Student: An arginine on one helix of this target stands out, offering both a charge and a long flank to pack against. What protein is it part of?

Tutor: Creatinine amidohydrolase from Actinomycetes, and the binder is a nanobody. Every structure here is computed, and each verdict on binding is a prediction from the modelled interface, not a measurement.

Student: I'll number each chain sequentially, without an antibody scheme.

The target is: MPTDLASATSPGLPAGATVLVPVGSIEQHGPHLPLDTDTVIATAVATEAARLLALRDHDVVVAPALAYGSSGEHQDFAGTSSIGTDVLHQVVVELTRSMRTWAARVVLVNAHGGNLTALRGAVRQLTDEGHDVAWVACATEDVDLHAGRTETSLMLHLAPWHVRLDRAEPGNTGTLAELLPAMIAGGVKAVSPNGVLGDPTGASAEEGAVVLASMVGDVVAAVDRSA

The starting nanobody is: QVQLVESGGGLVQAGGSLRLSCAASGLTFDDYLNGWFRQAPGKEREFVAAIFFGGTAYYADSVKGRFTISRDNSKNTQYLQMNSLKPEDTAVYYCAAFPPGEFRYKENGNYWGQGTQVTVSS

The two are predicted to dock like this:
Amino acid sequence: MPTDLASATSPGLPAGATVLVPVGSIEQHGPHLPLDTDTVIATAVATEAARLLALRDHDVVVAPALAYGSSGEHQDFAGTSSIGTDVLHQVVVELTRSMRTWAARVVLVNAHGGNLTALRGAVRQLTDEGHDVAWVACATEDVDLHAGRTETSLMLHLAPWHVRLDRAEPGNTGTLAELLPAMIAGGVKAVSPNGVLGDPTGASAEEGAVVLASMVGDVVAAVDRSA
Amino acid sequence: QVQLVESGGGLVQAGGSLRLSCAASGLTFDDYLNGWFRQAPGKEREFVAAIFFGGTAYYADSVKGRFTISRDNSKNTQYLQMNSLKPEDTAVYYCAAFPPGEFRYKENGNYWGQGTQVTVSS
């Protein structure tokens, strides 16, 4: 079983560990998904990836998630709690510097698109400083852009008690190209009053399990390809 | 200090071509959503093209098939190739870099160039 960093004692940590850090957000996910959806997904992906890596003799530690991310595009919805891109960049840099004093490698497991600028910039900076660091996306070949079928299916699998299917409604089903100009100017609310970019219709726990397995596989592959 | 510097604008006949360039310093384009916007006299700034992480490009309907956005990460430069230009394309063109988590007007982290004039004569 992989080590959970938060519950480990300092002497109990494996020497030269690889640390998986889930990165999520607190942001609106329509009327039917909880504000911590991205954090739940990132944590589940990192935890299952760590279990599989431990079976392959990796010394892996799963850190507490970075639960707050960069979510300014959702700021016009109640509950969204963004730390912004610049602060997230600095958090990732300093956290990784600290972990790297005892860890061999840090891998950030990200479930939120709004974090990408911070993660790309922070990882580049840390790599230039000589740290073994990477980030991996919990990516899908998307049907929906936000709080649609894929995320609803994942949450039906991971945390069905927090999914309010009775409140689920389609949002704006336009393509990213169609929506991007208005979203750049006015955020998600400018194009979707209910916050959904997509359509949760047809979501199922079974589809969620398949998507989760795919995301986990991508993380395992990324860690196995040590440079 | 972040600086985006456009070049390549000018006067061109309808049907002609121009290539706009935007070089960045103080940020790395590959970390951002990159794009081009334009503003004609008396109109609001409008989206022209964007290039997303992984290289996927998006275009306004009015330019699709005629304009191509690209990025050269080794030069930290993005480009807008504009073919089959029409008088309606006359505008000041701005390059931009956005963090996706900050799609908010003027708040933080959004970067714009100074603009370059493109004039398409009949």

The first step is P to A at position 100, in CDR3. What happens?

Tutor: It is expected to enhance affinity, and is carried forward. Proline only grazes the target, whereas alanine packs against target G114 and makes a backbone hydrogen bond to T117. Replacing proline frees a backbone NH, which may help the loop settle.

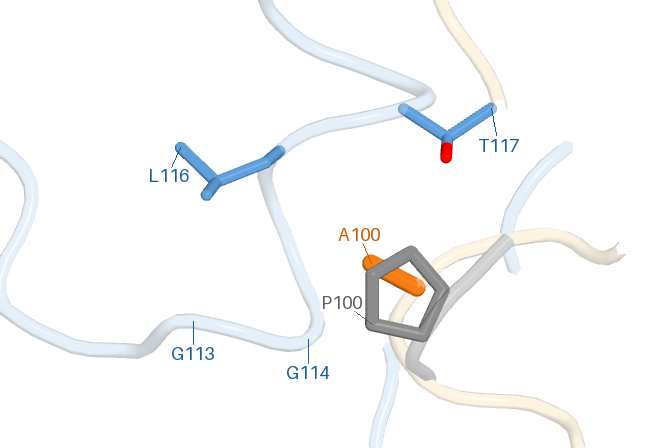
P to A at position 100 near target G114 and T117, with the old side chain gray, the new one orange and the target blue. The close-ups each come from a single predicted structure, whose polar contacts are dashed; a bond that most other predictions lack is treated as absent in the text.

Student: What about A to R at position 50, in CDR2, with G to V at position 101, in CDR3?

Tutor: The pair is predicted to bind far more weakly, and is dropped. Binder A50 lay lightly against target L180, while G101 hydrogen-bonded, backbone to backbone, with target G72, E73 and G114. The variant has no reliable pose. Crowding is plausible, but neither mutation can be singled out.

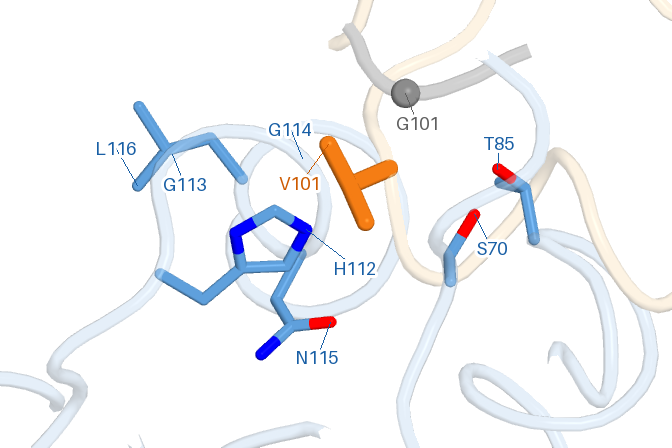
G to V at position 101, overlaid on the earlier pose near target S70, T85 and G114.

Student: And F to D at position 53, in CDR2?

Tutor: The modelled interaction gets much weaker, so phenylalanine stays. Its ring packed on target L116 and R120. Aspartate forms a salt bridge with R120 but loses L116, and binder D30 loses its own bonds to R120. The new charge seems a poor trade for hydrophobic contact.

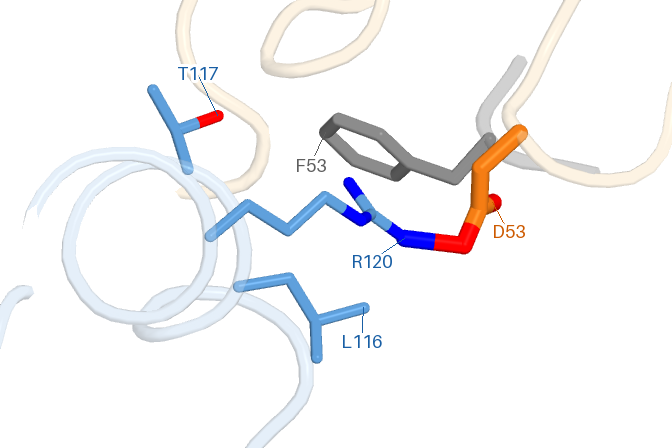
F to D at position 53, beside target L116 and R120.

Student: How does D to Y at position 31, in CDR1, fare?

Tutor: It is expected to reduce affinity sharply, and is set aside. Tyrosine keeps the backbone hydrogen bond to target T117 and lies against R120, G121 and R124. It cannot form aspartate's salt bridge with R124, and the added packing apparently fails to compensate.

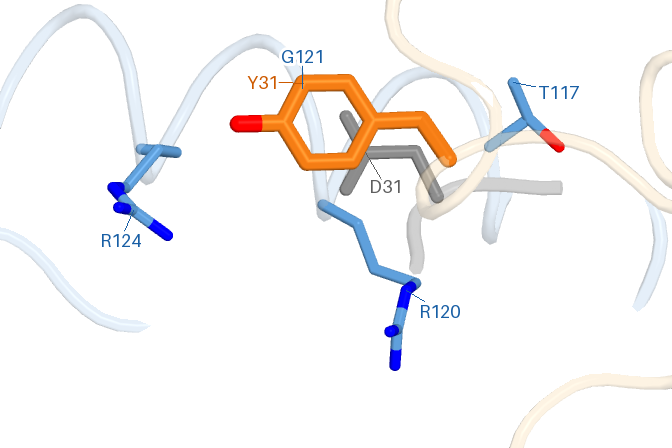
D to Y at position 31, with target T117, R120, G121 and R124.

Student: Suppose we combine F to E at position 53 with F to L at position 98, in CDR3?

Tutor: That design is predicted to bind much more weakly, so neither is kept. Glutamate pairs with target R120 but gives up L116, as aspartate did, and leucine hardly reaches target I184, where the ring had packed. Either loss could contribute.

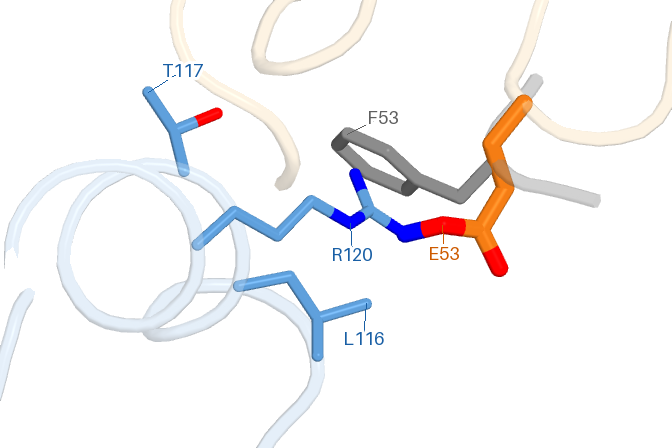
F to E at position 53, near target L116 and R120.

Student: Next is D to M at position 30, in CDR1, with K to N at position 106, in CDR3.

Tutor: The modelled interaction gets weaker, and the best design so far stands. Aspartate made salt bridges with target R120 and R124, which methionine merely brushes. Position 106 has no stable contact either way, so lost charge pairing is the likelier cause, though it isn't isolated.

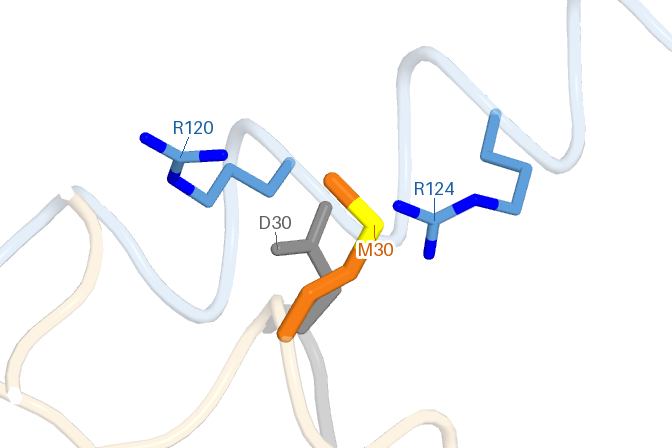
D to M at position 30, facing target R120 and R124.

Student: What does G to N at position 101 do?

Tutor: It is expected to reduce affinity greatly, so glycine remains. Asparagine packs on target E73 and G114, but of the backbone hydrogen bonds keeps only the one to E73. A side chain probably disturbs the close approach that glycine allows.

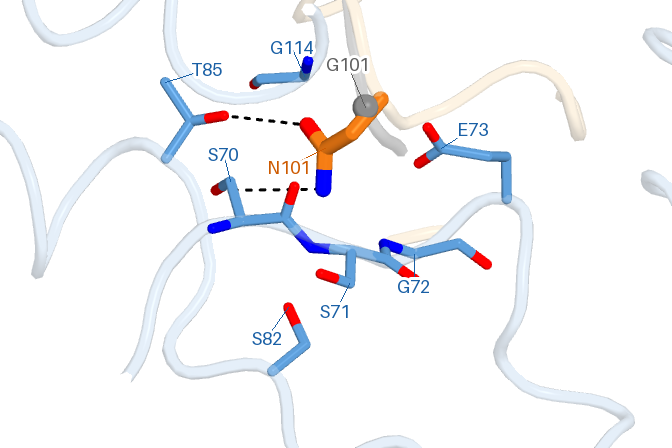
G to N at position 101, among target G72, E73 and G114.

Student: And D to Q at position 31?

Tutor: The nanobody is predicted to bind far more weakly, and aspartate is retained. No dependable pose emerges, so there are no new contacts to interpret. Like tyrosine, glutamine lacks the charge that paired with target R124, which may explain both results.

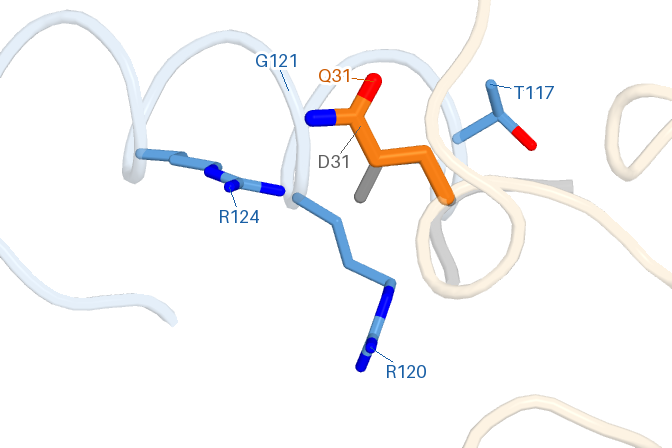
D to Q at position 31, near target T117, R120 and R124.

Student: Where does P to R at position 99, in CDR3, lead?

Tutor: Predicted affinity is about the same, so it isn't adopted. Proline packed on target T85 and T117. Arginine keeps T85 and swaps the T117 contact for a salt bridge with D86, seemingly an even exchange.

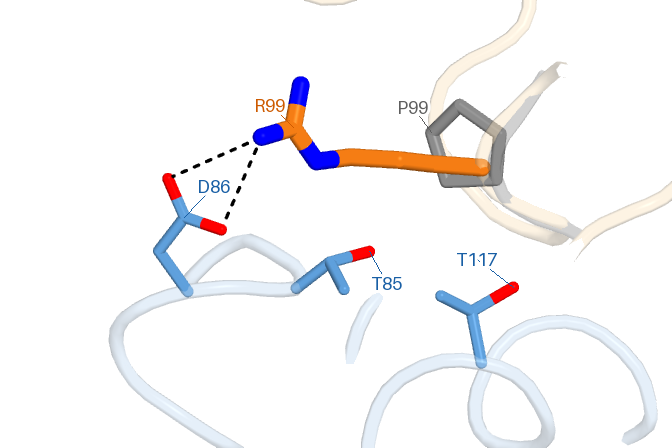
P to R at position 99, with target T85, D86 and T117.

Student: What about R to G at position 104, also in CDR3?

Tutor: The modelled interaction gets stronger, and this becomes the best design so far. Arginine had a salt bridge with target D76 and rested on G186. Glycine surrenders both but gains a hydrogen bond between its backbone and that of target I184. Its flexibility may let the loop fit the helix end better.

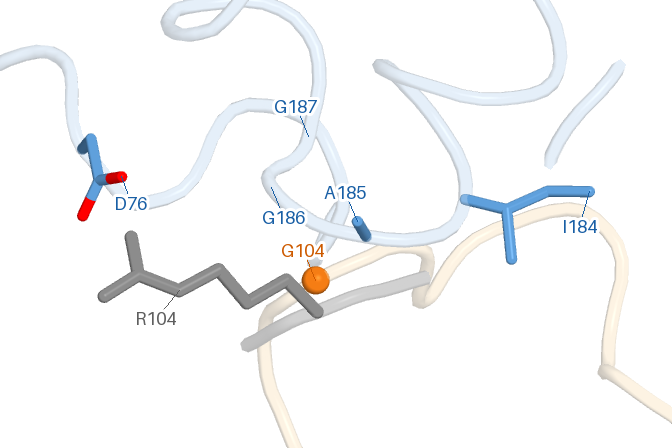
R to G at position 104, near target D76, I184 and G186.

Student: Then T to W at position 28, in CDR1, with Y to H at position 105, in CDR3?

Tutor: Expected affinity is essentially unchanged, and neither is carried forward. Tryptophan packs on target R124, as threonine did. Tyrosine lay against target G72 and Q75, while histidine only skims G72 and D76. The effects could be small or could cancel.

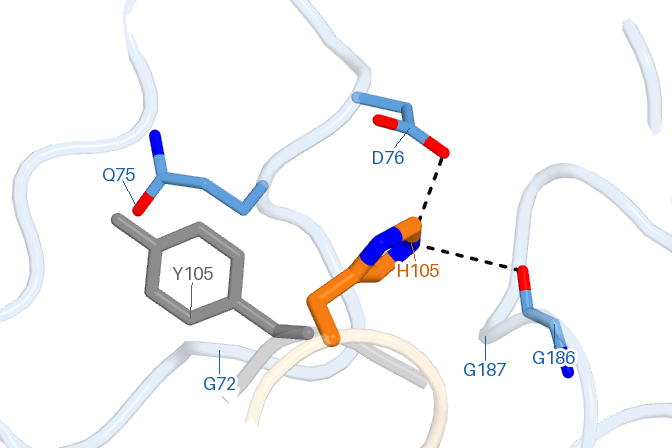
Y to H at position 105, beside target G72, Q75 and D76.

Student: How about F to Y at position 103, in CDR3?

Tutor: It is predicted to bind about as tightly, so phenylalanine stays. Both rings pack on target E73, M183 and I184. Neighbouring binder E102 rearranges its hydrogen bonds, with no evident net benefit.

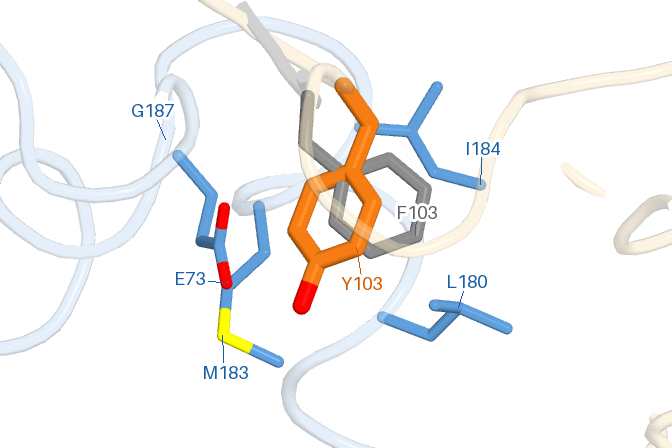
F to Y at position 103, against target E73, M183 and I184.

Student: With glycine now at 104, what does G to N at position 101 do?

Tutor: The modelled interaction again gets much weaker, and the mutation is discarded. Asparagine hydrogen-bonds to target S70 and T85, yet the backbone bonds to G72 and G114 disappear, as does binder F98's packing on I184. New polar contacts apparently don't replace the original fit.

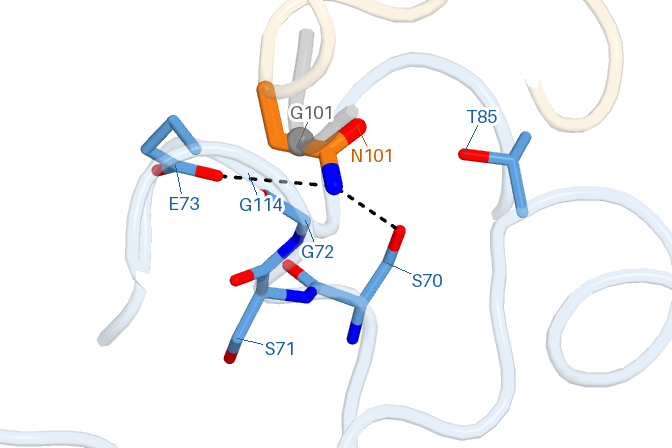
G to N at position 101, with target S70, G72, T85 and G114.

Student: And G to F at position 101?

Tutor: It is expected to reduce affinity, so glycine is kept. The ring packs on target G113, but the backbone bonds to G72, E73 and G114 vanish, and binder E102 sits near the like-charged target E73. The contacts don't explain why this costs less than the smaller asparagine.

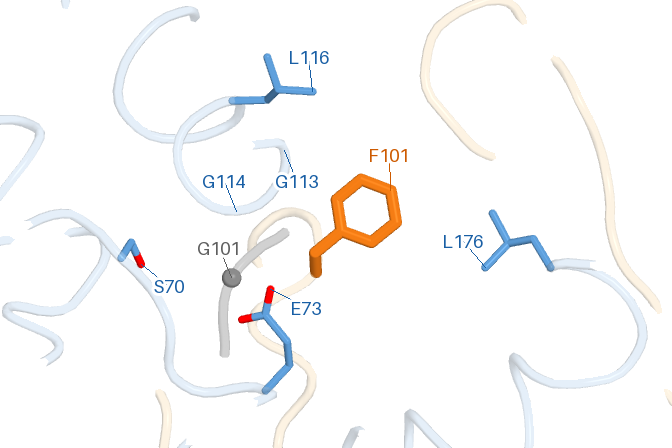
G to F at position 101, near target E73, G113 and G114.

Student: What follows from P to S at position 99 with N to G at position 110, both in CDR3?

Tutor: The pair is predicted to bind more tightly, and both are kept. Serine preserves packing on target T85 and T117 and adds a hydrogen bond to T85. Binder G101 gains a bond to S70 but loses G114, and A100 loses its G114 and T117 contacts. Position 110 makes no lasting contact but could affect loop shape, so serine can't take sole credit.

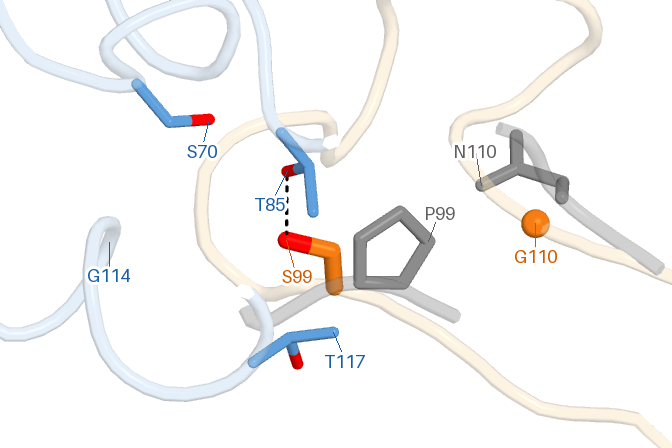
P to S at position 99 and N to G at position 110, with target S70, T85, G114 and T117.

Student: And F to L at position 103?

Tutor: The modelled interaction holds roughly steady, and the best design so far is unchanged. Phenylalanine covered target L180, M183 and I184, while leucine holds only I184. Binder A100 regains its G114 and T117 contacts, perhaps offsetting that.

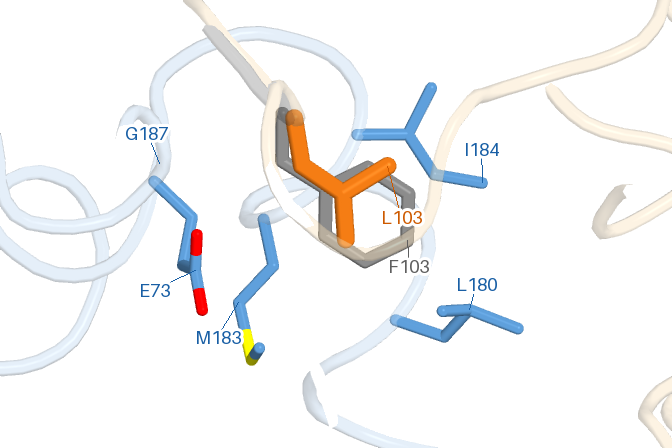
F to L at position 103, beside target L180, M183 and I184.

Student: Which design comes out best overall?

Tutor: The one with serine at 99, alanine at 100, and glycine at 104 and 110. It is predicted to bind far more tightly than the start, with a confidently modelled interface.

Its sequence is: QVQLVESGGGLVQAGGSLRLSCAASGLTFDDYLNGWFRQAPGKEREFVAAIFFGGTAYYADSVKGRFTISRDNSKNTQYLQMNSLKPEDTAVYYCAAFSAGEFGYKENGGYWGQGTQVTVSS

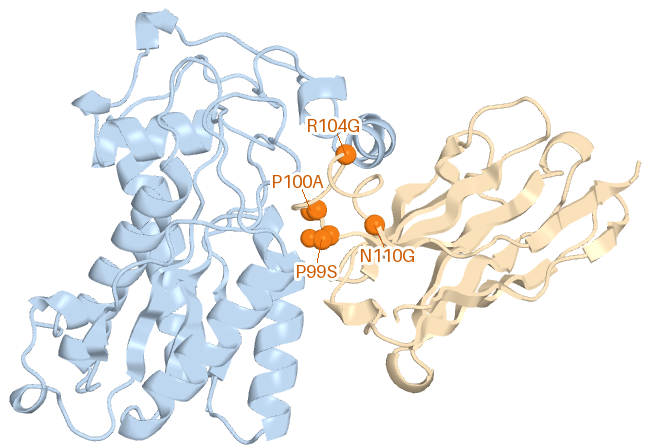
The whole final complex, with the target pale blue, the binder pale orange and side chains that differ from the start as orange spheres.

Student: So what does this target want from a binder?

Tutor: The predictions favor aspartates at binder positions 30 and 31, facing target R120 and R124, and a hydrophobic ring at 53, over target L116. Binder F37, F98 and F103 cover target I184, though 103 tolerates tyrosine or leucine. In CDR3, they favor small residues that allow backbone hydrogen bonds: alanine at 100, glycine at 101 and 104, and possibly serine at 99 for a side-chain bond to target T85. They argue against adding a side chain at 101, removing the CDR1 charges, or trading the ring at 53 for an acid.